User: The target is a bacterial 3-oxoacyl-[acyl-carrier-protein] reductase: MQNAGNIIHTRFDTATSELLDNQYNIHFKGPYLLTVALLPLICDGGRILNITSAATRFYLPDHGPYSAMKGATEVISLYMAKELGERRITVNAVAPGAIASDFGGGLVRDNSEVNKSLAEITPLGRVGQPDDIGAAVAALLSDNMHWVNGQRIEVTGGQSL

The starting minibinder is: MIIVIIVLGDKKYLFGFVDKNGKVKIFEYDPETNEVTIPDDDPEIIDLVAILFGTDKKNRELEVDDDGKIPVPPVSEDEFRKSIAKLLARLR

Computed backbone of the complex, before any changes:
């Protein structure tokens, strides 16, 4: 199966042990252990931002294992936020929705029917652009957001509400 | 692929991601010195740094000094936002 980004597409009943191990390592275990290893380098008052996915909230075809691991990362973000509070380190998750980018082989960017259908279920009337996500991330990392902690923040334009 | 973005002491950024083979990769960006620090000469990290900071120099190889540092152009907050967007589009 062609990898479109780091997602391996499968229905739930055709996922292999190898596929599950791959998605677990990339989307949960790796980021988890990375954060643990980097904790000594983070000054008190720092900020951690995990990138997850809106697909943890709604069904997206062939995204089961990927979405499960992103969901696990959203859960552990709460534990990280609680346990790092004594160091005044915040931990939040950003959950992007559909973006007109190279992600997924460019399907959202290049297929006008897919783009239109996603725009129609998005209250802000369009799919996201990479800059929409980048702006939100930069804002969440700023000092002005120091009291935002333990949150899952969808950056989706309201997709699938 | 997941990105963990960590603010180190309010002055530096640490970017972490996991490649398609499950290998953890990181680099650090210091906006006060305009330098990126990489742990080794990993070509994938160097390419990501070029995406993040070096698009105006696409036929130039970024030079890593003996301390693993790569000088990068100063960036505005708007440029930083666009750079994060490019990185997320590549790595997500």
């Amino acid at each position: 199966m062609q990898n479109a980004g780091n997602i391996i597409h499968t229905r739930f009943d055709t996922a292999t042990s190898e596929l599950l191990d791959n998605q677990y390592n990339i989307h949960f275990k790796g980021p988890y252990l990375l954060t643990v290893a980097l904790l000594p380098l983070i000054c008190d008052g720092g900020r951690i931002l995990n990138i997850t996915s809106a697909a943890t909230r709604f069904y997206l075809p062939d995204h089961g294992p990927y979405s499960a691991m992103k969901g696990a990362t959203e859960v552990i973000s709460l534990y990280m936020a609680k346990e790092l509070g004594e160091r005044r380190i915040t931990v939040n998750a950003v959950a992007p929705g559909a973006i007109a980018s190279d992600f997924g082989g460019g399907l959202v960017r290049d297929n006008s029917e897919v783009n239109k259908s996603l725009a129609e279920i998005t209250p802000l009337g369009r799919v996201g652009q990479p800059d929409d996500i980048g702006a939100a991330v930069a804002a969440l990392l700023s000092d002005n957001m120091h009291w935002v902690n333990g949150q899952r923040i969808e950056v989706t334009g309201g997709q699938s509400l | 692929m997941i990105i963990v973005i960590i603010v180190l002491g309010d002055k530096k950024y640490l970017f972490g991601f996991v490649d398609k083979n499950g290998k953890v990769k990181i680099f650090e960006y210091d906006p006060e010195t305009n330098e990126v620090t990489i742990p080794d000469d990993d070509p994938e990290i160097i390419d990501l740094v070029a995406i993040l900071f070096g698009t105006d120099k696409k036929n130039r190889e970024l030079e890593v000094d003996d301390d693993g540092k790569i000088p990068v152009p100063p960036v505005s907050e708007d440029e930083f936002r666009k750079s994060i967007a490019k990185l997320l589009a590549r790595l997500r």

Where do they meet?

Model: The binder's first strand pairs with the target's strand at Arg47 and Leu49. Its sheet covers a helical patch around the target's Pro31, Leu34 and Leu38, and its second helix lies along the target's Pro130 to Ala138. All structures and binding changes here come from a prediction model, with no laboratory measurement.

User: What comes of giving the binder arginine in place of Leu8, phenylalanine in place of Tyr13, serine in place of Gly16 and arginine in place of Asp19?

Model: The variant scores below the start, and its placement becomes uncertain. Leu8 and Tyr13 originally touch the target's Ile42 and Leu141. Putting a charge beside Ile42 may hurt, but no mutation can be singled out.

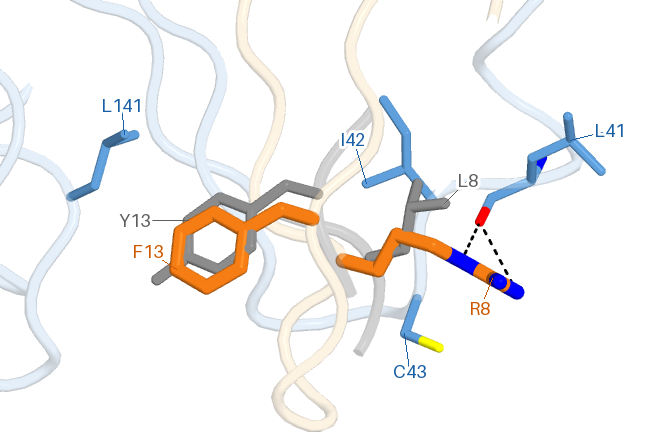
Arginine in place of Leu8 and phenylalanine in place of Tyr13 near the target's Ile42 and Leu141, with old side chains gray, new ones orange and target residues blue. Here and below, any dashes link polar atoms that lie close in one sampled model; the text goes by what most predictions agree on, which may be fewer bonds.

User: And leucine in place of Ala85, with tyrosine in place of Arg92?

Model: This comes out behind in the prediction, without a reliable pose. Ala85 rests on the target's Pro130 and Asp131, while Arg92 hydrogen-bonds to the target's Pro96 backbone and touches Phe103. Either crowding at position 85 or losing that bond could be responsible.

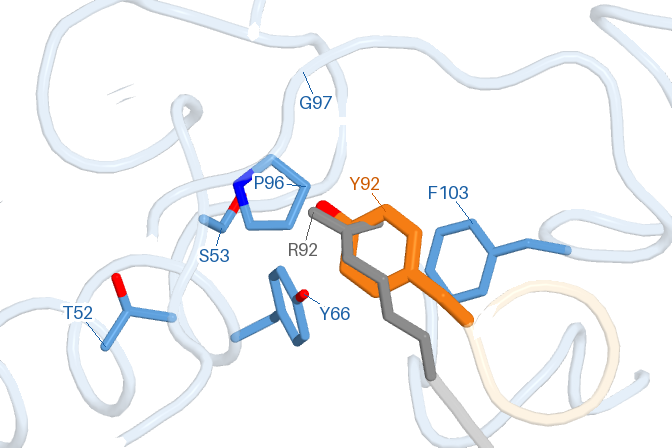
Tyrosine in place of Arg92, overlaid on the earlier pose, near the target's Pro96 and Phe103.

User: How about tyrosine in place of Ile3 and methionine in place of Phe17?

Model: The score is about level, so the start remains the running best. Ile3 only grazes the target's Leu49 to Ile51, and tyrosine finds no lasting partner. Methionine brushes the target's Leu34 as phenylalanine does. The binder's Ile26 gains contact with the target's Leu38, to no evident benefit.

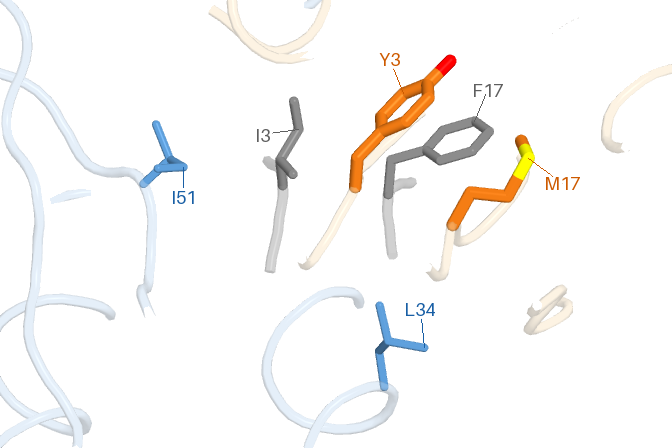
Tyrosine in place of Ile3 and methionine in place of Phe17, with the target's Leu34 and Ile51.

User: What does methionine in place of Gly16 do alone?

Model: It is expected to give a weaker binder, and the model cannot settle on a pose. Gly16 lies just within reach of the target's Leu34. Glycine has no side chain, so there may be little room here, which also fits the earlier serine variant.

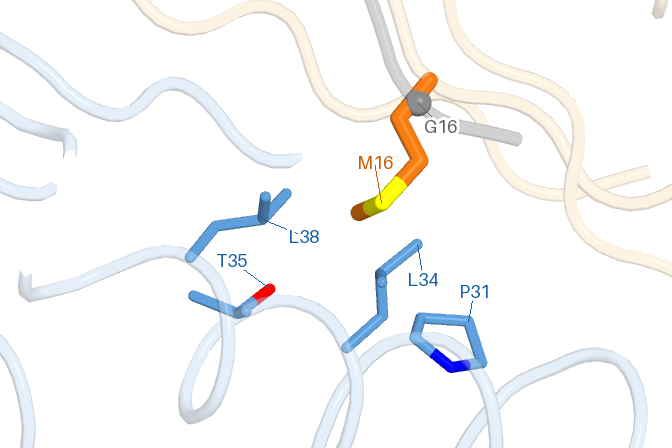
Methionine in place of Gly16, with the target's Pro31, Leu34, Thr35 and Leu38.

User: And tyrosine in place of Arg81?

Model: That variant is inferior by the score, with no dependable placement. Arg81 lies against the target's Ala135 and Ala138. A flexible chain probably follows this shallow surface better than a rigid ring does.

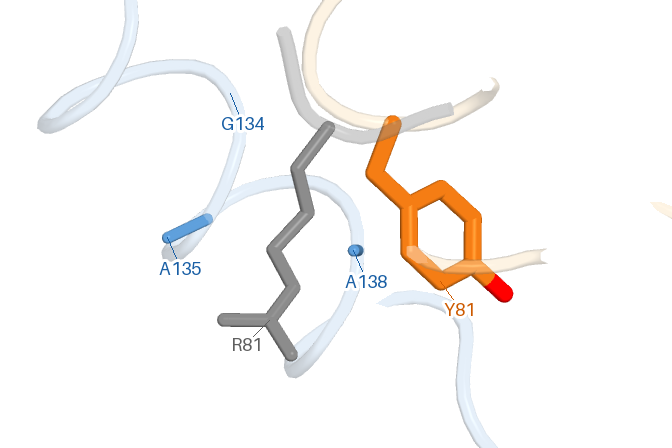
Tyrosine in place of Arg81, beside the target's Gly134, Ala135 and Ala138.

User: What about valine in place of Ile3, leucine in place of Ile5, methionine in place of Leu8 and asparagine in place of Asp10?

Model: The prediction is essentially unchanged, and none is kept. Leu5 retains the backbone bond to the target's Leu49 while trading Leu141 for Val137. Met8 moves from the target's Ile42 to Leu41 and Cys43, and Val3 and Asn10 make only glancing contact. The binder's Ile26 gains the target's Leu38, and Arg92 loses its bond to Pro96. Mostly, one nonpolar contact replaces another.

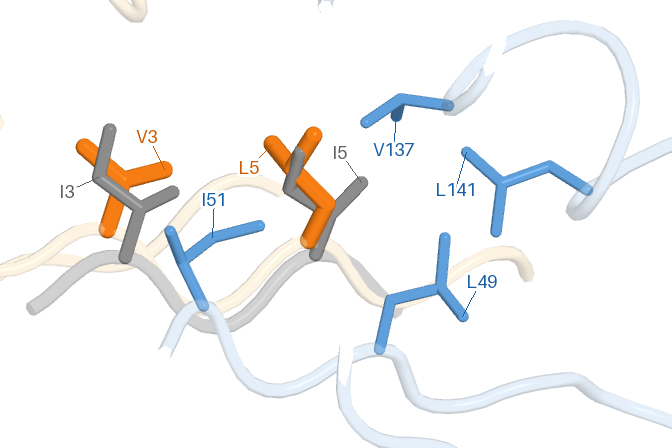
Leucine in place of Ile5 and valine in place of Ile3, with the target's Leu49, Ile51, Val137 and Leu141.

User: How does threonine in place of Ile84 fare?

Model: It scores below the running best and leaves the pose in doubt. Ile84 covers the target's Gly134 and Val137. Threonine is smaller and brings a hydroxyl to a nonpolar patch, which likely weakens the packing between helices.

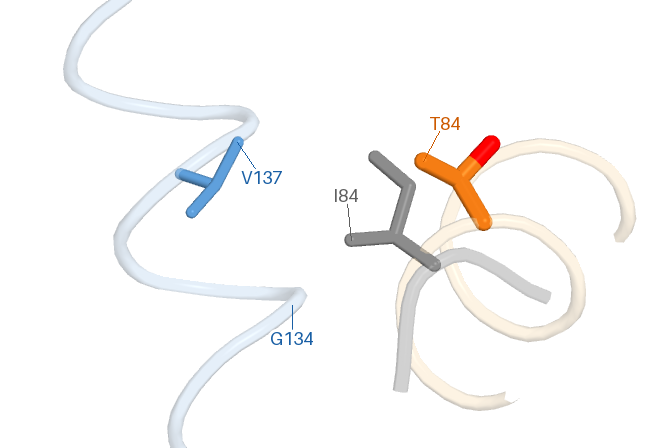
Threonine in place of Ile84, facing the target's Gly134 and Val137.

User: And serine in place of Ile3?

Model: This is superior by the score and becomes the running best. Where isoleucine only skims the target's strand, Ser3 forms a backbone hydrogen bond with its Ile51. It also touches the target's Pro31, which the binder's Ile2 gives up. A small residue may let the strands close together, something neither tyrosine nor valine achieves.

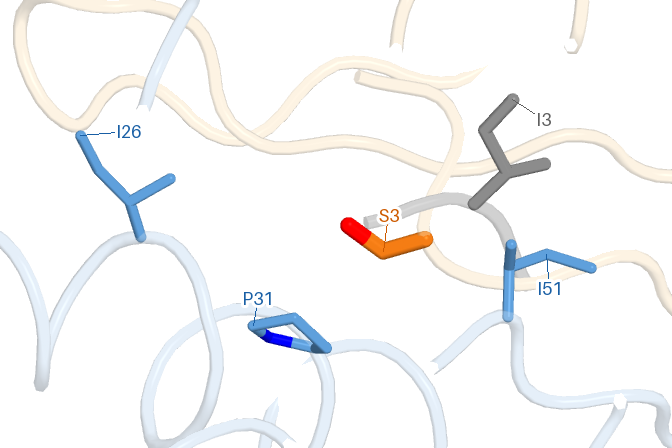
Serine in place of Ile3, with the target's Ile26, Pro31 and Ile51.

User: What happens with isoleucine in place of Leu88?

Model: It scores about the same, so leucine stays. The side chain keeps the target's Val137 and exchanges Ile51 for Ile133, while the binder's Met1 picks up the target's His27. This hydrophobic patch seems to accept either shape.

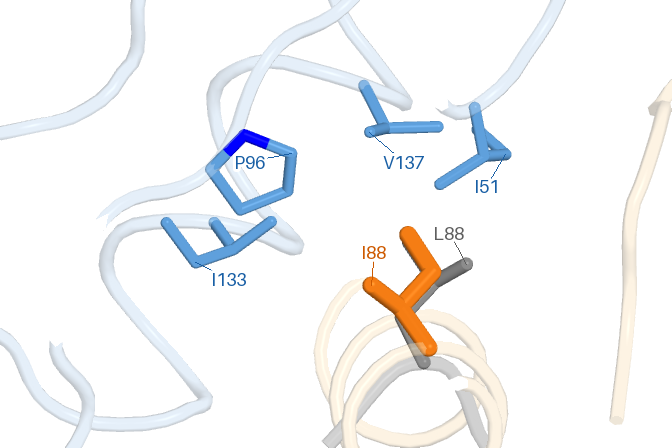
Isoleucine in place of Leu88, near the target's Ile51, Ile133 and Val137.

User: And glutamine in place of Ile5, with tryptophan in place of Gly16?

Model: The variant falls far behind in the prediction and has no trustworthy pose. Ile5 pairs with the target's Leu49 and touches Leu141, a greasy setting for a polar amide. Tryptophan adds great bulk near the target's Leu34, where methionine is already unfavorable. Both may contribute.

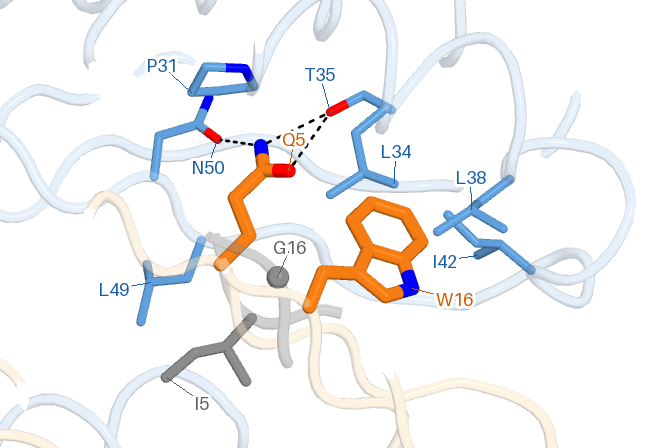
Glutamine in place of Ile5 and tryptophan in place of Gly16, with the target's Leu34, Leu38 and Leu49.

User: What about serine in place of Met1 and glutamate in place of Asp10?

Model: The score hardly moves, and neither is carried forward. Ser1 loosens methionine's contact with the target's Asn6, while Glu10 reaches the target's Cys43, where aspartate has no stable partner. These loop changes may be minor or may cancel.

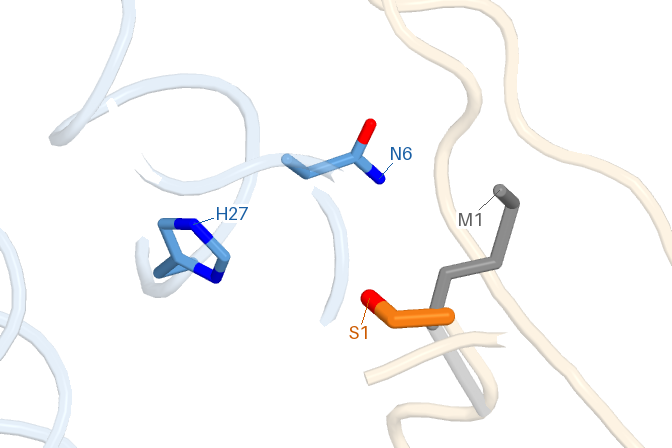
Serine in place of Met1, near the target's Asn6 and His27.

User: What follows from glutamate in place of Ile2, lysine in place of Leu8, methionine in place of Leu14 and leucine in place of Val24?

Model: This is expected to be a much stronger binder, and it becomes the running best. The strand pairing slips by one residue: Val4 takes over from Ser3 in bonding to the target's Ile51, and Lys8 pairs with the target's Arg47. Ile5 leaves the target's Leu49 for Leu34 and Thr35.

Lys8 exchanges the target's Ile42 for Leu141, although its charge sits near Arg47. Glu2, replacing a marginal contact, hydrogen-bonds to the target's Asn6 and touches its Ile26. Met14 extends from the target's Leu38 to Leu41 and Ile42, and Leu24 from Leu34 to Gly30 and Leu33. The new register and wider coverage plausibly explain the gain, but no mutation is isolated.

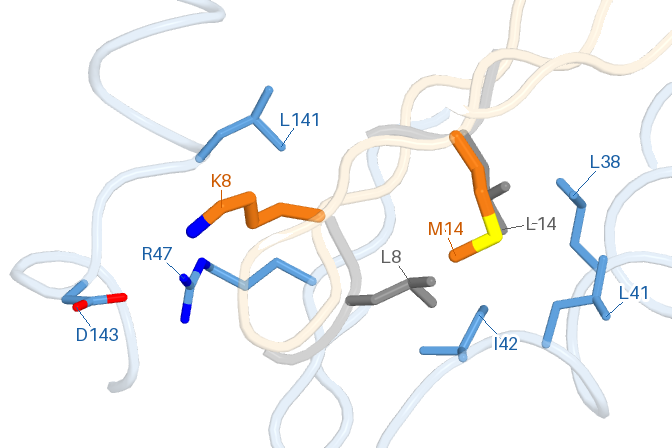
Lysine in place of Leu8 and methionine in place of Leu14, with the old binder overlaid on the new pose, near the target's Leu38, Ile42, Arg47 and Leu141.

User: And serine in place of Gly9, with leucine in place of Asn21?

Model: The pair scores above the running best and replaces it. Gly9 only brushes the target's Gly46, whereas Ser9 meets Ile42 and hydrogen-bonds to the Cys43 backbone. Leu21 loses a faint contact with the target's Asn3. Serine is the likelier contributor, though it is not tested alone.

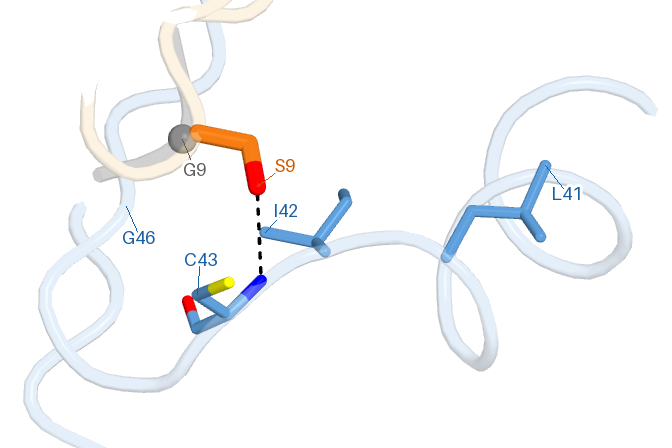
Serine in place of Gly9, with the target's Leu41, Ile42, Cys43 and Gly46.

User: What does threonine in place of Tyr13 do?

Model: It comes out roughly even, and tyrosine stays. Threonine gives up the ring's contact with the target's Leu141, and Arg81 leaves the target's Ala135, while Ser9 gains a bond to the target's Leu41 backbone. The ring appears dispensable in this pose.

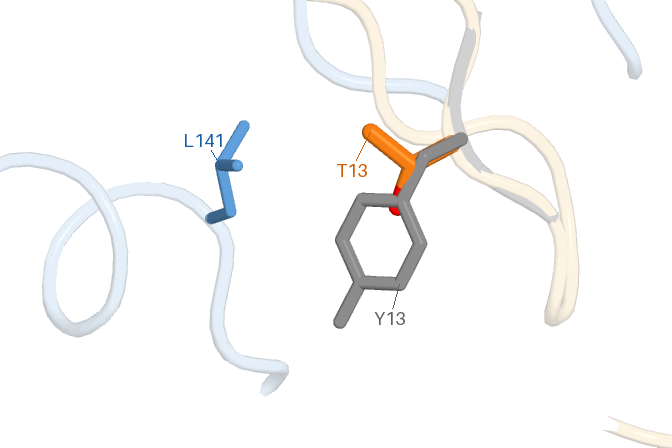
Threonine in place of Tyr13, beside the target's Leu141.

User: How about alanine in place of Glu2, phenylalanine in place of Asp10, arginine in place of Ile84 and leucine in place of Ala85?

Model: This variant is far inferior by the score. Arg84 loses isoleucine's grip on the target's Gly134 and Val137 and only skims Ala138. Leu85 shifts from the target's Pro130 to Asp131 and Gly134, and Leu88 loses the target's Ile51. Ala2 leaves the target's Ile26, and the binder's tip bonds to the target's Tyr66 and Lys70 instead. Phe10 keeps the target's Cys43. Disturbed helix packing is a plausible cause, consistent with threonine at position 84, but the effects cannot be separated.

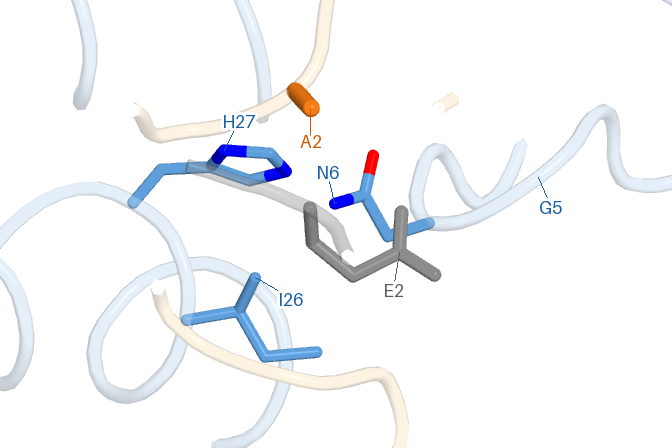
Alanine in place of Glu2, with the target's Asn6, Ile26 and His27.

User: And leucine in place of Lys8, with tyrosine in place of Lys82?

Model: The prediction puts it behind the running best. Leu8 keeps the backbone bond to the target's Arg47 and the Leu141 contact, shedding both the charge repulsion and the packing against Arg47. Tyr82 presses more closely than lysine on the target's Asp131. Ser3 gains the target's Pro31, but Ile84 loses Gly134 and Ala138, and Arg92 loses Phe103. Those losses may outweigh any electrostatic relief.

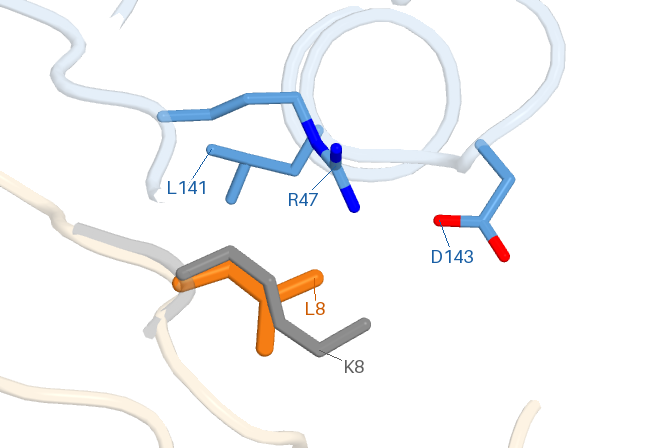
Leucine in place of Lys8, near the target's Arg47, Leu141 and Asp143.

User: Which design is best overall?

Model: The one carrying Glu2, Ser3, Lys8, Ser9, Met14, Leu21 and Leu24. It scores far above the start, with a confidently predicted interface: MESVIIVKSDKKYMFGFVDKLGKLKIFEYDPETNEVTIPDDDPEIIDLVAILFGTDKKNRELEVDDDGKIPVPPVSEDEFRKSIAKLLARLR

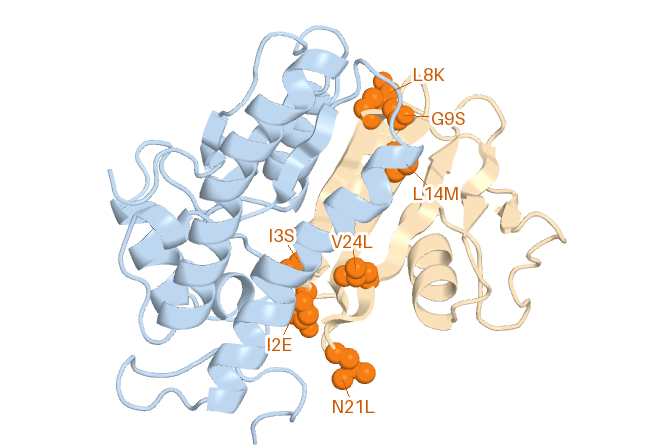
The final complex, with the target pale blue, the binder pale orange and side chains that differ from the start as orange spheres.

User: What does this target want from a binder?

Model: The predictions favor a strand paired to the target's own, with the binder's Val4, Ile6 and Lys8 bonding through their backbones to Ile51, Leu49 and Arg47. Small polar residues suit its ends: Ser3 bonds to the target's Ile26 and His27, and Ser9 to its Cys43.

They also favor nonpolar cover on both sides. The binder's Ile5, Val7, Met14, Val18, Leu24 and Ile26 blanket the target's surface from Gly30 to Ile42. Ile84 and a leucine or isoleucine at 88 pack around the target's Val137, with Ala85 and Ala89 against its Pro130.

They disfavor polar residues at position 84 and, at least in the earlier register, bulk at Gly16 or tyrosine in place of Arg81. Enlarging Ala85 is suspect, though never tested alone.